The target is a bacterial helix-turn-helix protein.

Target sequence: MNNDLEILGDNIRIERAKRKLTQEQLAEMCGSMSGQHLGKIEKGEIDIRTTTLFAILRALDCDLKDLIDLRGEKNGKS

Starting antibody Fv: VH: QVQLVQSGAEVKKPGASVKVSCKAFGYTFTDYFIHWVRQAPGQGLEWVGWILPNLDITRYAQKFQGRVTMTRDTSISTAYMELSRLRSDDTAVYYCARTGHDGGILKISWGQGTMVTVSS VL: DIQMTQSPSSVSASVGDRVTIACQASQYIDDFLNWYQQRPGKAPQLLIYAASNLASGVPSRFSGSGSGTDFTLTINSLQPEDFATYYCQQVLIIPYTFGGGTKLEIK

The two are predicted to dock like this:
């Protein structure tokens, strides 16, 4: 049920790590978000608002399909 | 304890460039974003852009794209904003601000401002 | 760009009064809104972040509310040091635009 939130969170973490950003740095790029809050998002612990998702996509400069692909089941098993 | 000290006032002619410095004290310079914000005399605040010093990542307001360059020298904990092809409506006080969350609480520390006057 | 509209542009009030200042975004910004106080000749200072969170060291007579497009800063029981200019700023989409400011003057 919340597996989608965990997949999204894990892919956010991966894309952040590729760019060598800390959680605090990515959260700051998203506006008034704390690194602690982003950490919970990356763990799939928060059902984020669409506005927050778009802020993350803009900060990472990536597409939604890079973070989640429900039709393709990006991770397949998680 | 956080302190940002900016370079002194500048007077420039149209078409010139200006480079404002912002020296940081009391924190790990590379860990926090530096934003630049300007304010024309008697007017409101305008966001110019930010730099993340450790990765040298910058973002600018579109109206300044192509004319503004934000840089840093991490060895002396100093951020710079250079604005080229100056015109009279660039006359403003330019502020630097260190921005980031500490323990989940947003904290912003401002420099004292640098007046840049562009006059023919 | 997101336009931020503040009202009123100025207000006269007395020490002890309650004042409200409005800020409206031209599009949905959730709670990505900060409020600042600026005294003459000084840099702005953060008052409120994420629409309603008090910044460190800010007196409890200040409060913020709202989400989406409509936001309010409230100052209860005005003190002499509160006479300044107040700005809202959206921090969702670059450029992080400010409102035009509200000057709070002593009556």
């Amino acid at each position: 049920m919340n597996n989608d939130l965990e997949i999204l969170g894990d892919n956010i973490r991966i894309e952040r790590a590729k760019r060598k950003l800390t959680q605090e740095q990515l959260a700051e790029m998203c506006g008034s978000m704390s690194g602690q809050h982003l950490g919970k998002i990356e763990k799939g612990e928060i059902d984020i608002r669409t506005t927050t998702l778009f802020a993350i996509l803009r900060a990472l400069d990536c597409d939604l399909k890079d973070l989640i692909d429900l039709r393709g089941e990006k991770n397949g098993k998680s | 304890q956080v302190q940002l000290v900016q370079s002194g006032a500048e007077v420039k002619k149209p078409g010139a460039s200006v480079k404002v410095s912002c020296k940081a004290f009391g924190y790990t310079f590379t860990d926090y974003f530096i934003h630049w914000v300007r304010q024309a005399p008697g007017q409101g605040l305008e966001w110019v852009g930010w730099i993340l010093p450790n990765l040298d990542i910058t973002r600018y307001a579109q109206k300044f794209q192509g004319r503004v360059t934000m840089t840093r020298d991490t060895s002396i904990s100093t951020a710079y904003m250079e604005l080229s092809r100056l015109r009279s409506d660039d006359t403003a006080v330019y502020y630097c601000a260190r921005t980031g969350h500490d323990g989940g609480i947003l904290k912003i520390s401002w420099g004292q401002g640098t007046m840049v006057t562009v006059s023919s | 760009d997101i336009q931020m509209t503040q009202s009123p542009s100025s207000v006269s009030a007395s020490v002890g009064d309650r004042v409200t200042i409005a800020c409206q975004a031209s599009q949905y910004i959730d709670d990505f809104l900060n409020w600042y106080q600026q005294r003459p000749g000084k840099a702005p200072q953060l008052l409120i972040y994420a629409a309603s969170n008090l910044a460190s060291g800010v007196p409890s007579r200040f409060s913020g509310s709202g989400s989406g497009t409509d936001f309010t800063l409230t100052i209860n029981s005005l003190q002499p040091e509160d006479f300044a200019t107040y700005y809202c700023q959206q921090v969702l989409i670059i450029p992080y635009t400010f409102g035009g400011g509200t000057k709070l003057e002593i009556k």

Every structure and binding outcome described here is computed, not measured.

The first step combines VH H35Y with VL Y28W (numbering each chain sequentially), and the model finds the result far less likely to bind than the start. VH Tyr35 hydrogen-bonds to target Glu28, which histidine only grazed, while VL Trp28 stays as marginal to target Thr51 as tyrosine was. Other hydrogen bonds appear, but VL Leu92 comes off Thr51. These contacts hardly explain so large a drop, and neither edit is kept.

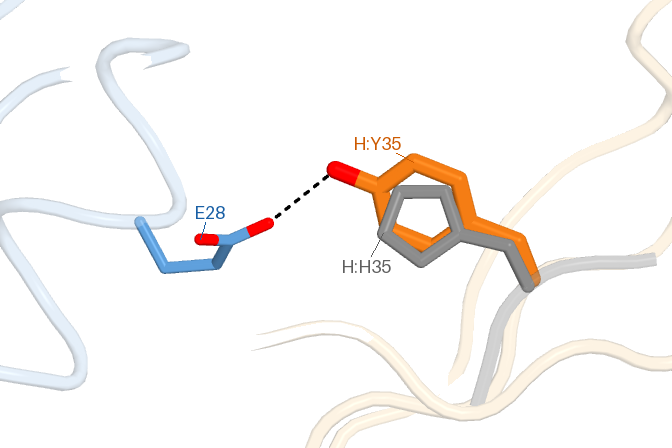
VH H35Y beside target Glu28, with the old side chain gray, the new one orange and the target blue. Only one of the repeated predictions is pictured each time, with dashes for its possible hydrogen bonds; the text follows the consensus of the predictions, so the two can differ.

VL F32N comes next and makes binding more likely, by the model. Phenylalanine lay against target Cys30 and Gly31; asparagine instead hydrogen-bonds to the backbone and side chain of target Ser32. VH His101 loses contact with target Ser32 and Met33, but a compact polar partner seems to suit this loop's accessible backbone. This design becomes the current lead.

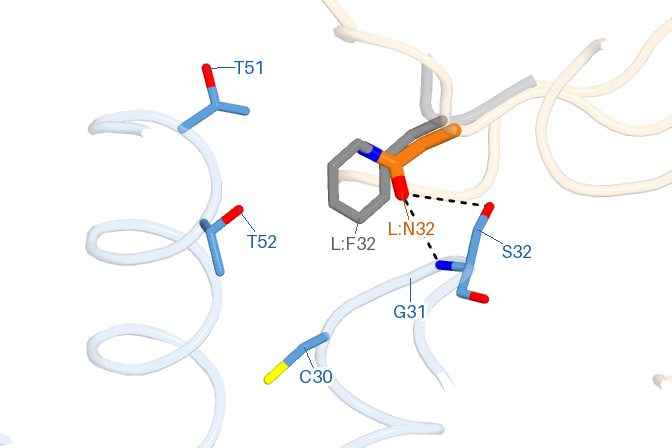
VL F32N with target Cys30, Gly31 and Ser32.

With VH H101F, the predicted chance of binding is about the same. Histidine's hydrogen bonds to target Glu24 and Glu28 give way to broader packing across target Ser32, Met33 and Ser34. VH Thr99 gains a bond to Glu28, while VL Asn32 loses its bond to the Ser32 side chain. The changes may cancel out, and His101 stays.

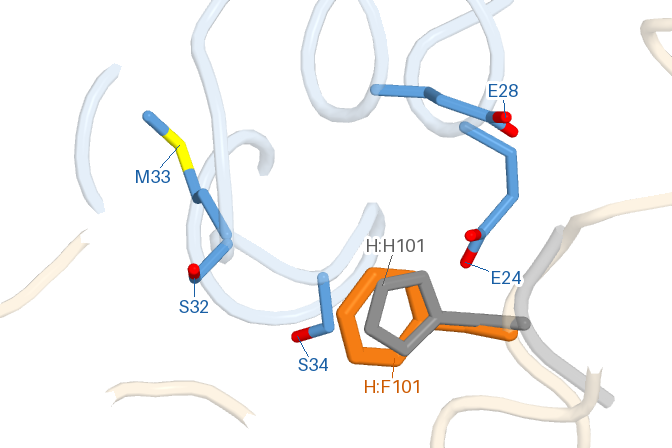
VH H101F among target Glu24, Glu28, Ser32, Met33 and Ser34.

The step VL I93V leaves the design about as likely to bind in the model. Isoleucine rests against target Arg58, and valine, one carbon smaller, scarcely reaches it. That contact apparently contributes little. The current lead is unchanged.

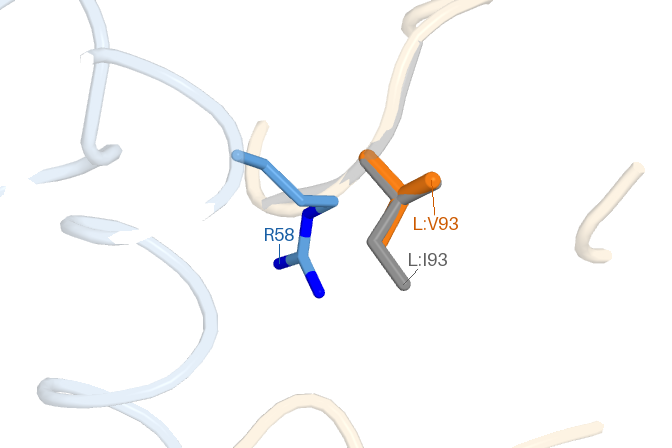
VL I93V next to target Arg58.

After VL N32H, the model considers binding less likely. Asparagine's hydrogen bonds to target Ser32 are replaced by a bond to the backbone of target Gly31, and renewed packing by VH His101 does not compensate. Both rings tried here trail asparagine, suggesting that size and bonding geometry matter alongside polarity. VL Asn32 remains.

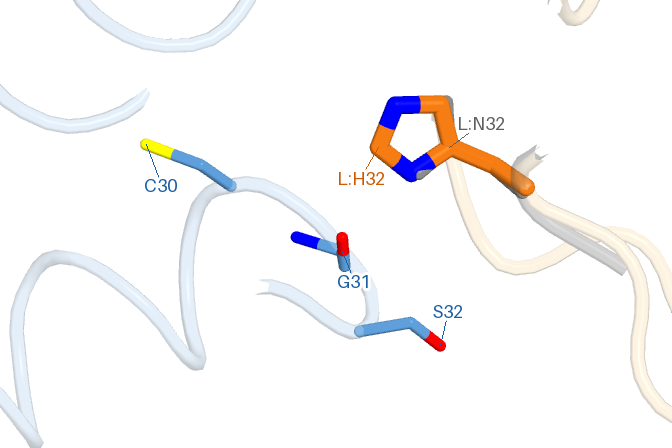
VL N32H with target Cys30, Gly31 and Ser32.

Pairing VH L52Y with VH L106Q gives a design predicted to be far less likely to bind. In the current lead, Leu52 sits against target Gln25 and Leu106 just brushes target Glu28. The variant cannot be placed reliably, so there are no new contacts to interpret. Tyrosine might crowd the helix, or glutamine might unsettle the antibody's CDR-H3 loop; the step cannot separate these possibilities. Both leucines stay.

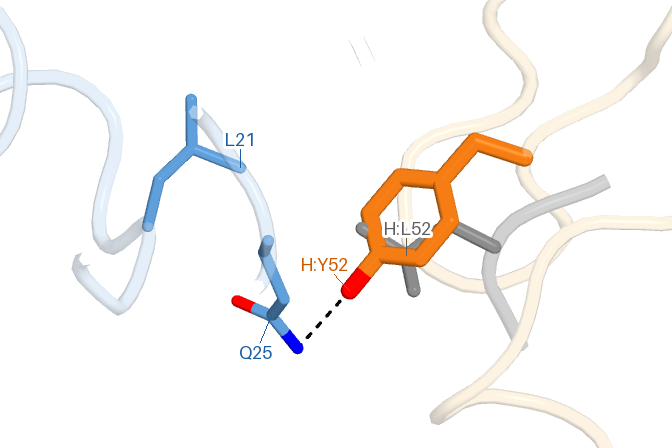
VH L52Y near target Leu21 and Gln25.

VH G100D and VL L92Q together lower the modelled likelihood of binding. Gly100 lay at the edge of target Glu28, and aspartate finds no stable partner. Leu92 packed against target Thr51, whereas glutamine only skims target Arg58. VL Asp30 also loses its packing against target Arg49, although VH gains hydrogen bonds elsewhere. Either the lost packing or an acid placed near Glu28 could be responsible, and the pair is dropped.

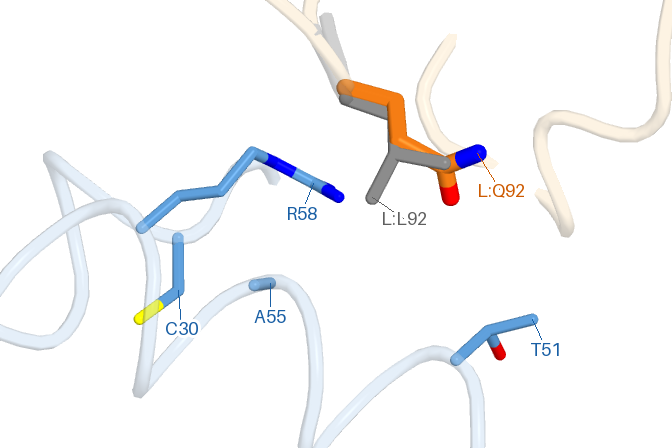
VL L92Q with target Cys30, Thr51, Ala55 and Arg58.

Next is VL D30Y, which the model makes far less likely to bind. Aspartate lay against target Arg49 and formed a salt bridge with it; with tyrosine, no dependable arrangement of the complex emerges. Removing the charge pair while adding a large, rigid ring may be more than this site tolerates. The current lead stands.

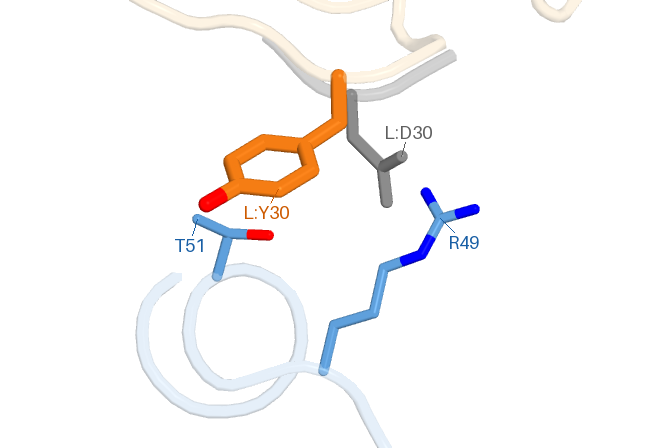
VL D30Y beside target Arg49 and Thr51.

When VH D31F accompanies VH F33D, binding is predicted to be far less likely. Asp31 had only a glancing contact with target Gln25, but Phe33 spanned Gln25, Glu28 and Met29 on the target helix. The variant's position on the target is uncertain. Replacing that broad ring with a negative charge beside Glu28 is a plausible cause, though the edits are not tested separately. Neither is carried forward.

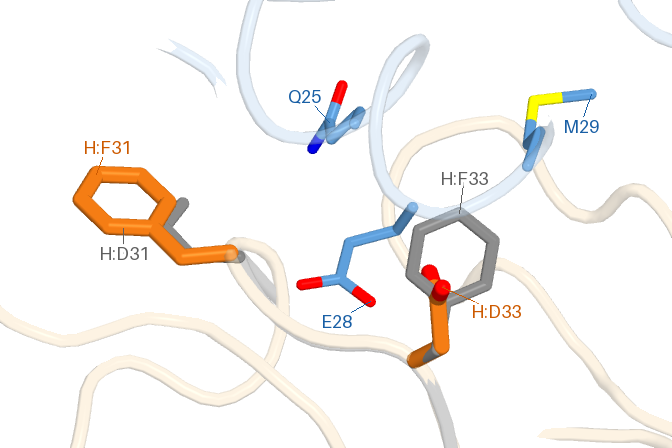
VH F33D and D31F, laid onto the earlier design's pose, with target Gln25, Glu28 and Met29.

VL Y96R yields a design that is more likely to bind, by the model. Tyrosine hardly reached target Met29, whereas arginine forms a salt bridge with target Glu28 and hydrogen-bonds to its backbone. VH His35 and Thr99 also bond to Glu28, and the backbone of VH Asp31 bonds to target Gln25, while VL Ile93 leaves target Arg58. The long, positive side chain appears to complete a polar network around the glutamate. The current lead now carries VL F32N and Y96R.

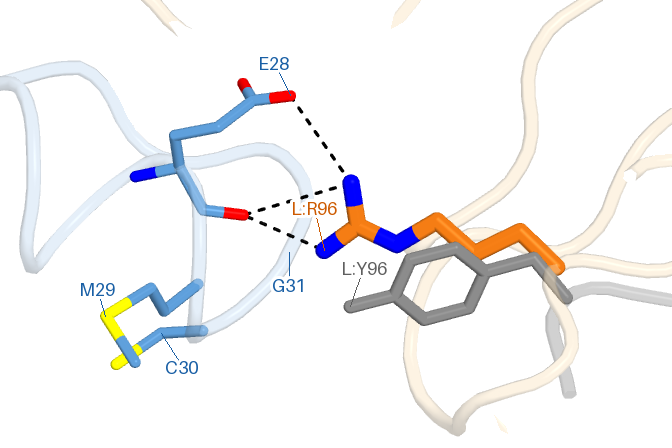
VL Y96R with target Glu28, Met29, Cys30 and Gly31.

The model sees little difference in the likelihood of binding after VH L55G. Leucine leaned on target Lys20 and Leu21, and glycine, lacking a side chain, makes no lasting contact. VL Arg96 picks up a bond to the backbone of target Met29. The leucine's packing seems dispensable, but the edit offers no clear gain and is left out.

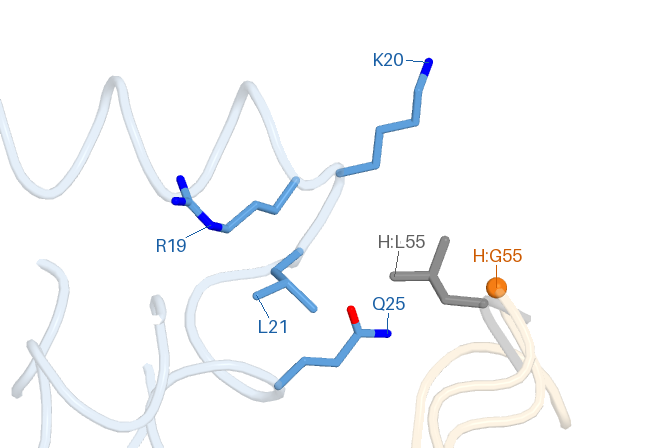
VH L55G near target Arg19, Lys20, Leu21 and Gln25.

With VL R96V, the design becomes far less likely to bind in the prediction. Short, uncharged valine cannot reproduce arginine's salt bridge or backbone bond to target Glu28, and it has no consistent partner. VH Asp31, His35 and His101 lose hydrogen bonds too, and new contacts from VL Tyr28 and Ile93 do not make up the difference. This supports the idea that Arg96 steadies the interface across both chains, and it is retained.

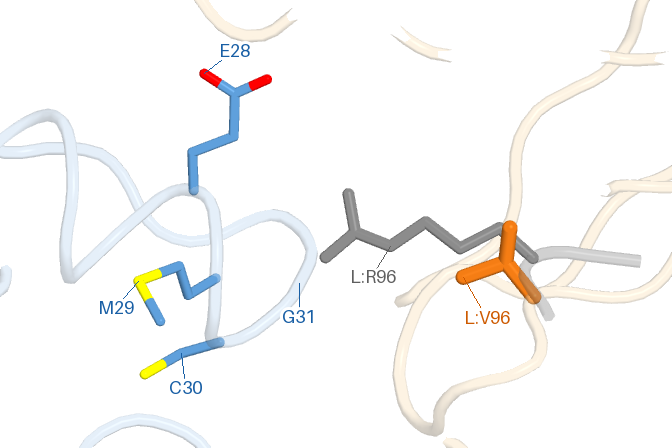
VL R96V with target Glu28, Met29, Cys30 and Gly31.

VL D30E is about as likely to bind as the current lead, by the model. Glutamate preserves the salt bridge and packing with target Arg49 but gives up aspartate's contact with target Thr51. The longer acid seems to do much the same job, so it is not adopted.

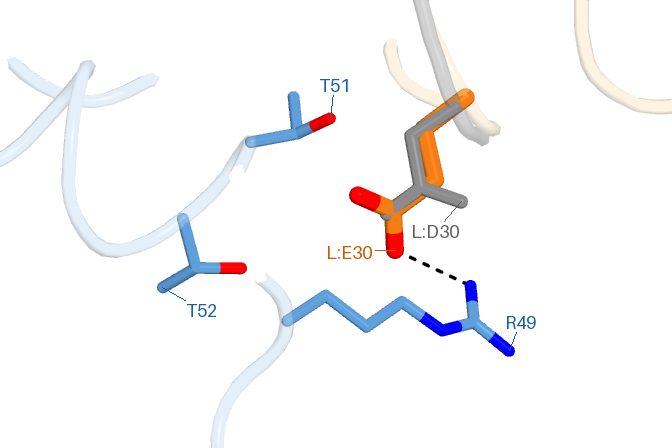
VL D30E beside target Arg49, Thr51 and Thr52.

Combining VL D30L and VL V91L raises the predicted likelihood of binding. Leu30 loses the salt bridge yet still lies against target Arg49 and Thr51, and Leu91 covers target Gly31 as valine did. VL Ile93 returns to target Arg58, while VL Asn32 loses its bond to the side chain of target Ser32. Arginine's carbon stem and threonine's methyl group offer nonpolar surface, so better packing may explain the gain, although neither edit can be credited alone. Both enter the current lead.

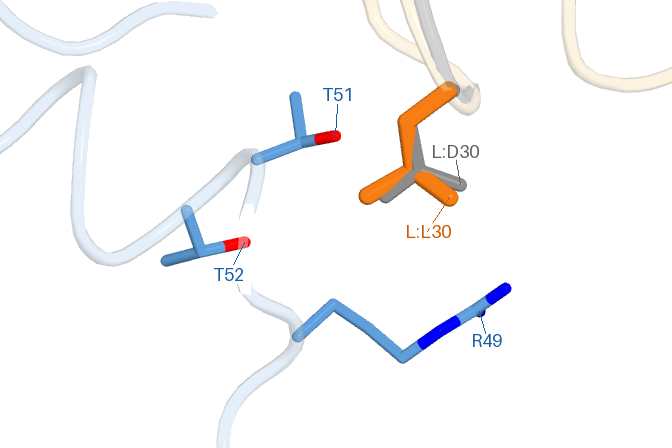
VL D30L beside target Arg49, Thr51 and Thr52.

Adding VH G104D and VL N34H leaves the computed chance of binding essentially level. Gly104 only skirted target Ser34 and Gln36, and aspartate now hydrogen-bonds to Ser34. VL His34 settles against target Ser32, which asparagine merely grazed, and VL Asn32 and Arg96 gain bonds as well. The contacts do not explain why these additions bring no benefit. The pair is set aside.

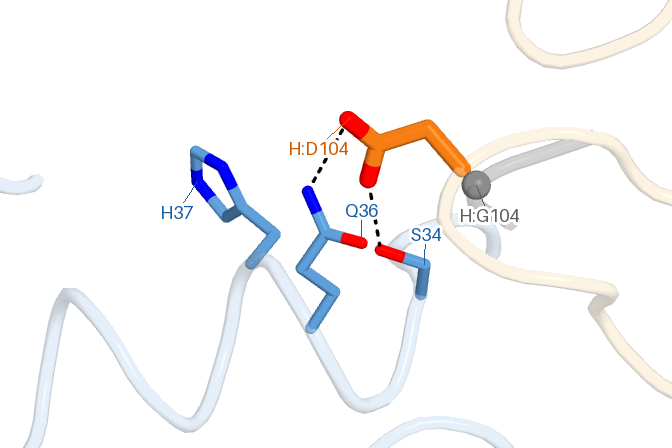
VH G104D with target Ser34, Gln36 and His37.

VL I93Y makes binding neither clearly more nor less likely in the model. Tyrosine rests against target Arg58 as isoleucine did, and VL Arg96 adds a bond to the backbone of target Met29. Given the earlier result with valine, this position appears tolerant of size. Ile93 stays.

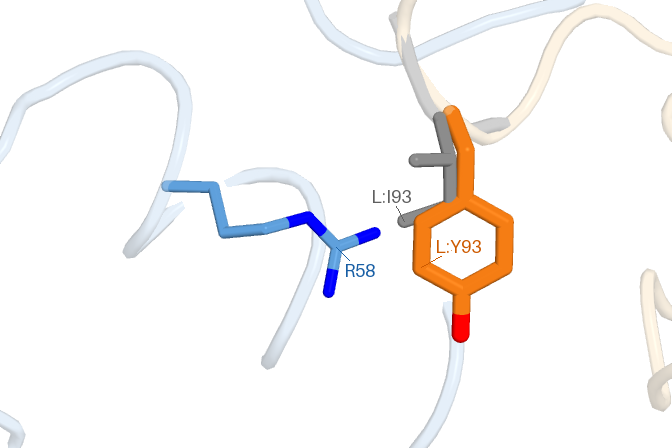
VL I93Y next to target Arg58.

The best design overall carries VL F32N, Y96R, D30L and V91L, with VH unchanged. By the model it is far more likely to bind than the start, and its interface is predicted with confidence.

Final design: VH: QVQLVQSGAEVKKPGASVKVSCKAFGYTFTDYFIHWVRQAPGQGLEWVGWILPNLDITRYAQKFQGRVTMTRDTSISTAYMELSRLRSDDTAVYYCARTGHDGGILKISWGQGTMVTVSS VL: DIQMTQSPSSVSASVGDRVTIACQASQYILDNLNWYQQRPGKAPQLLIYAASNLASGVPSRFSGSGSGTDFTLTINSLQPEDFATYYCQQLLIIPRTFGGGTKLEIK

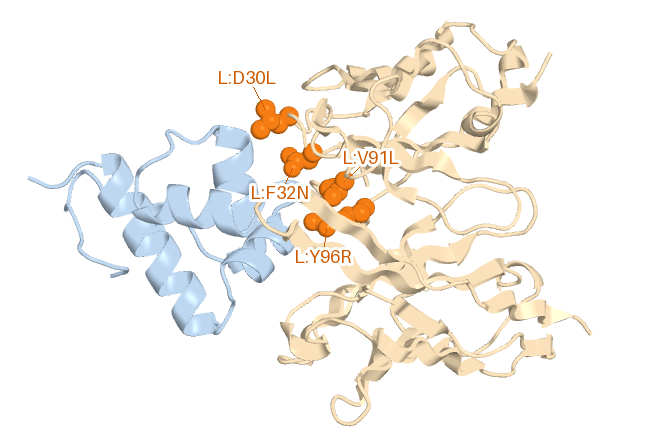
The whole final complex, with the target pale blue, the binder pale orange and side chains that differ from the start as orange spheres.

The predictions favor a binder centered on the target helix that bears Glu24, Gln25, Glu28 and Met29. The clearest preference is for arginine at VL 96, pairing with Glu28 alongside hydrogen bonds from VH His35 and Thr99. Aromatic and aliphatic side chains at VH Phe33, Trp50 and Leu52 cover the helix, though their individual contributions are untested. At the adjoining target loop, the model prefers a compact hydrogen-bonding residue, asparagine, at VL 32. It also favors leucines at VL 30 and 91 as a pair, with no need in that setting for a salt bridge to target Arg49.

VH 55, VH 101 and VL 93 tolerate the replacements tried, and extra contacts alone do not ensure a better prediction. The predictions argue against rings at VL 32, tyrosine at VL 30 and a short nonpolar residue at VL 96. More tentatively, because the evidence comes from paired edits, they discourage new acids near target Glu28 and bulkier residues at VH 35 or 52.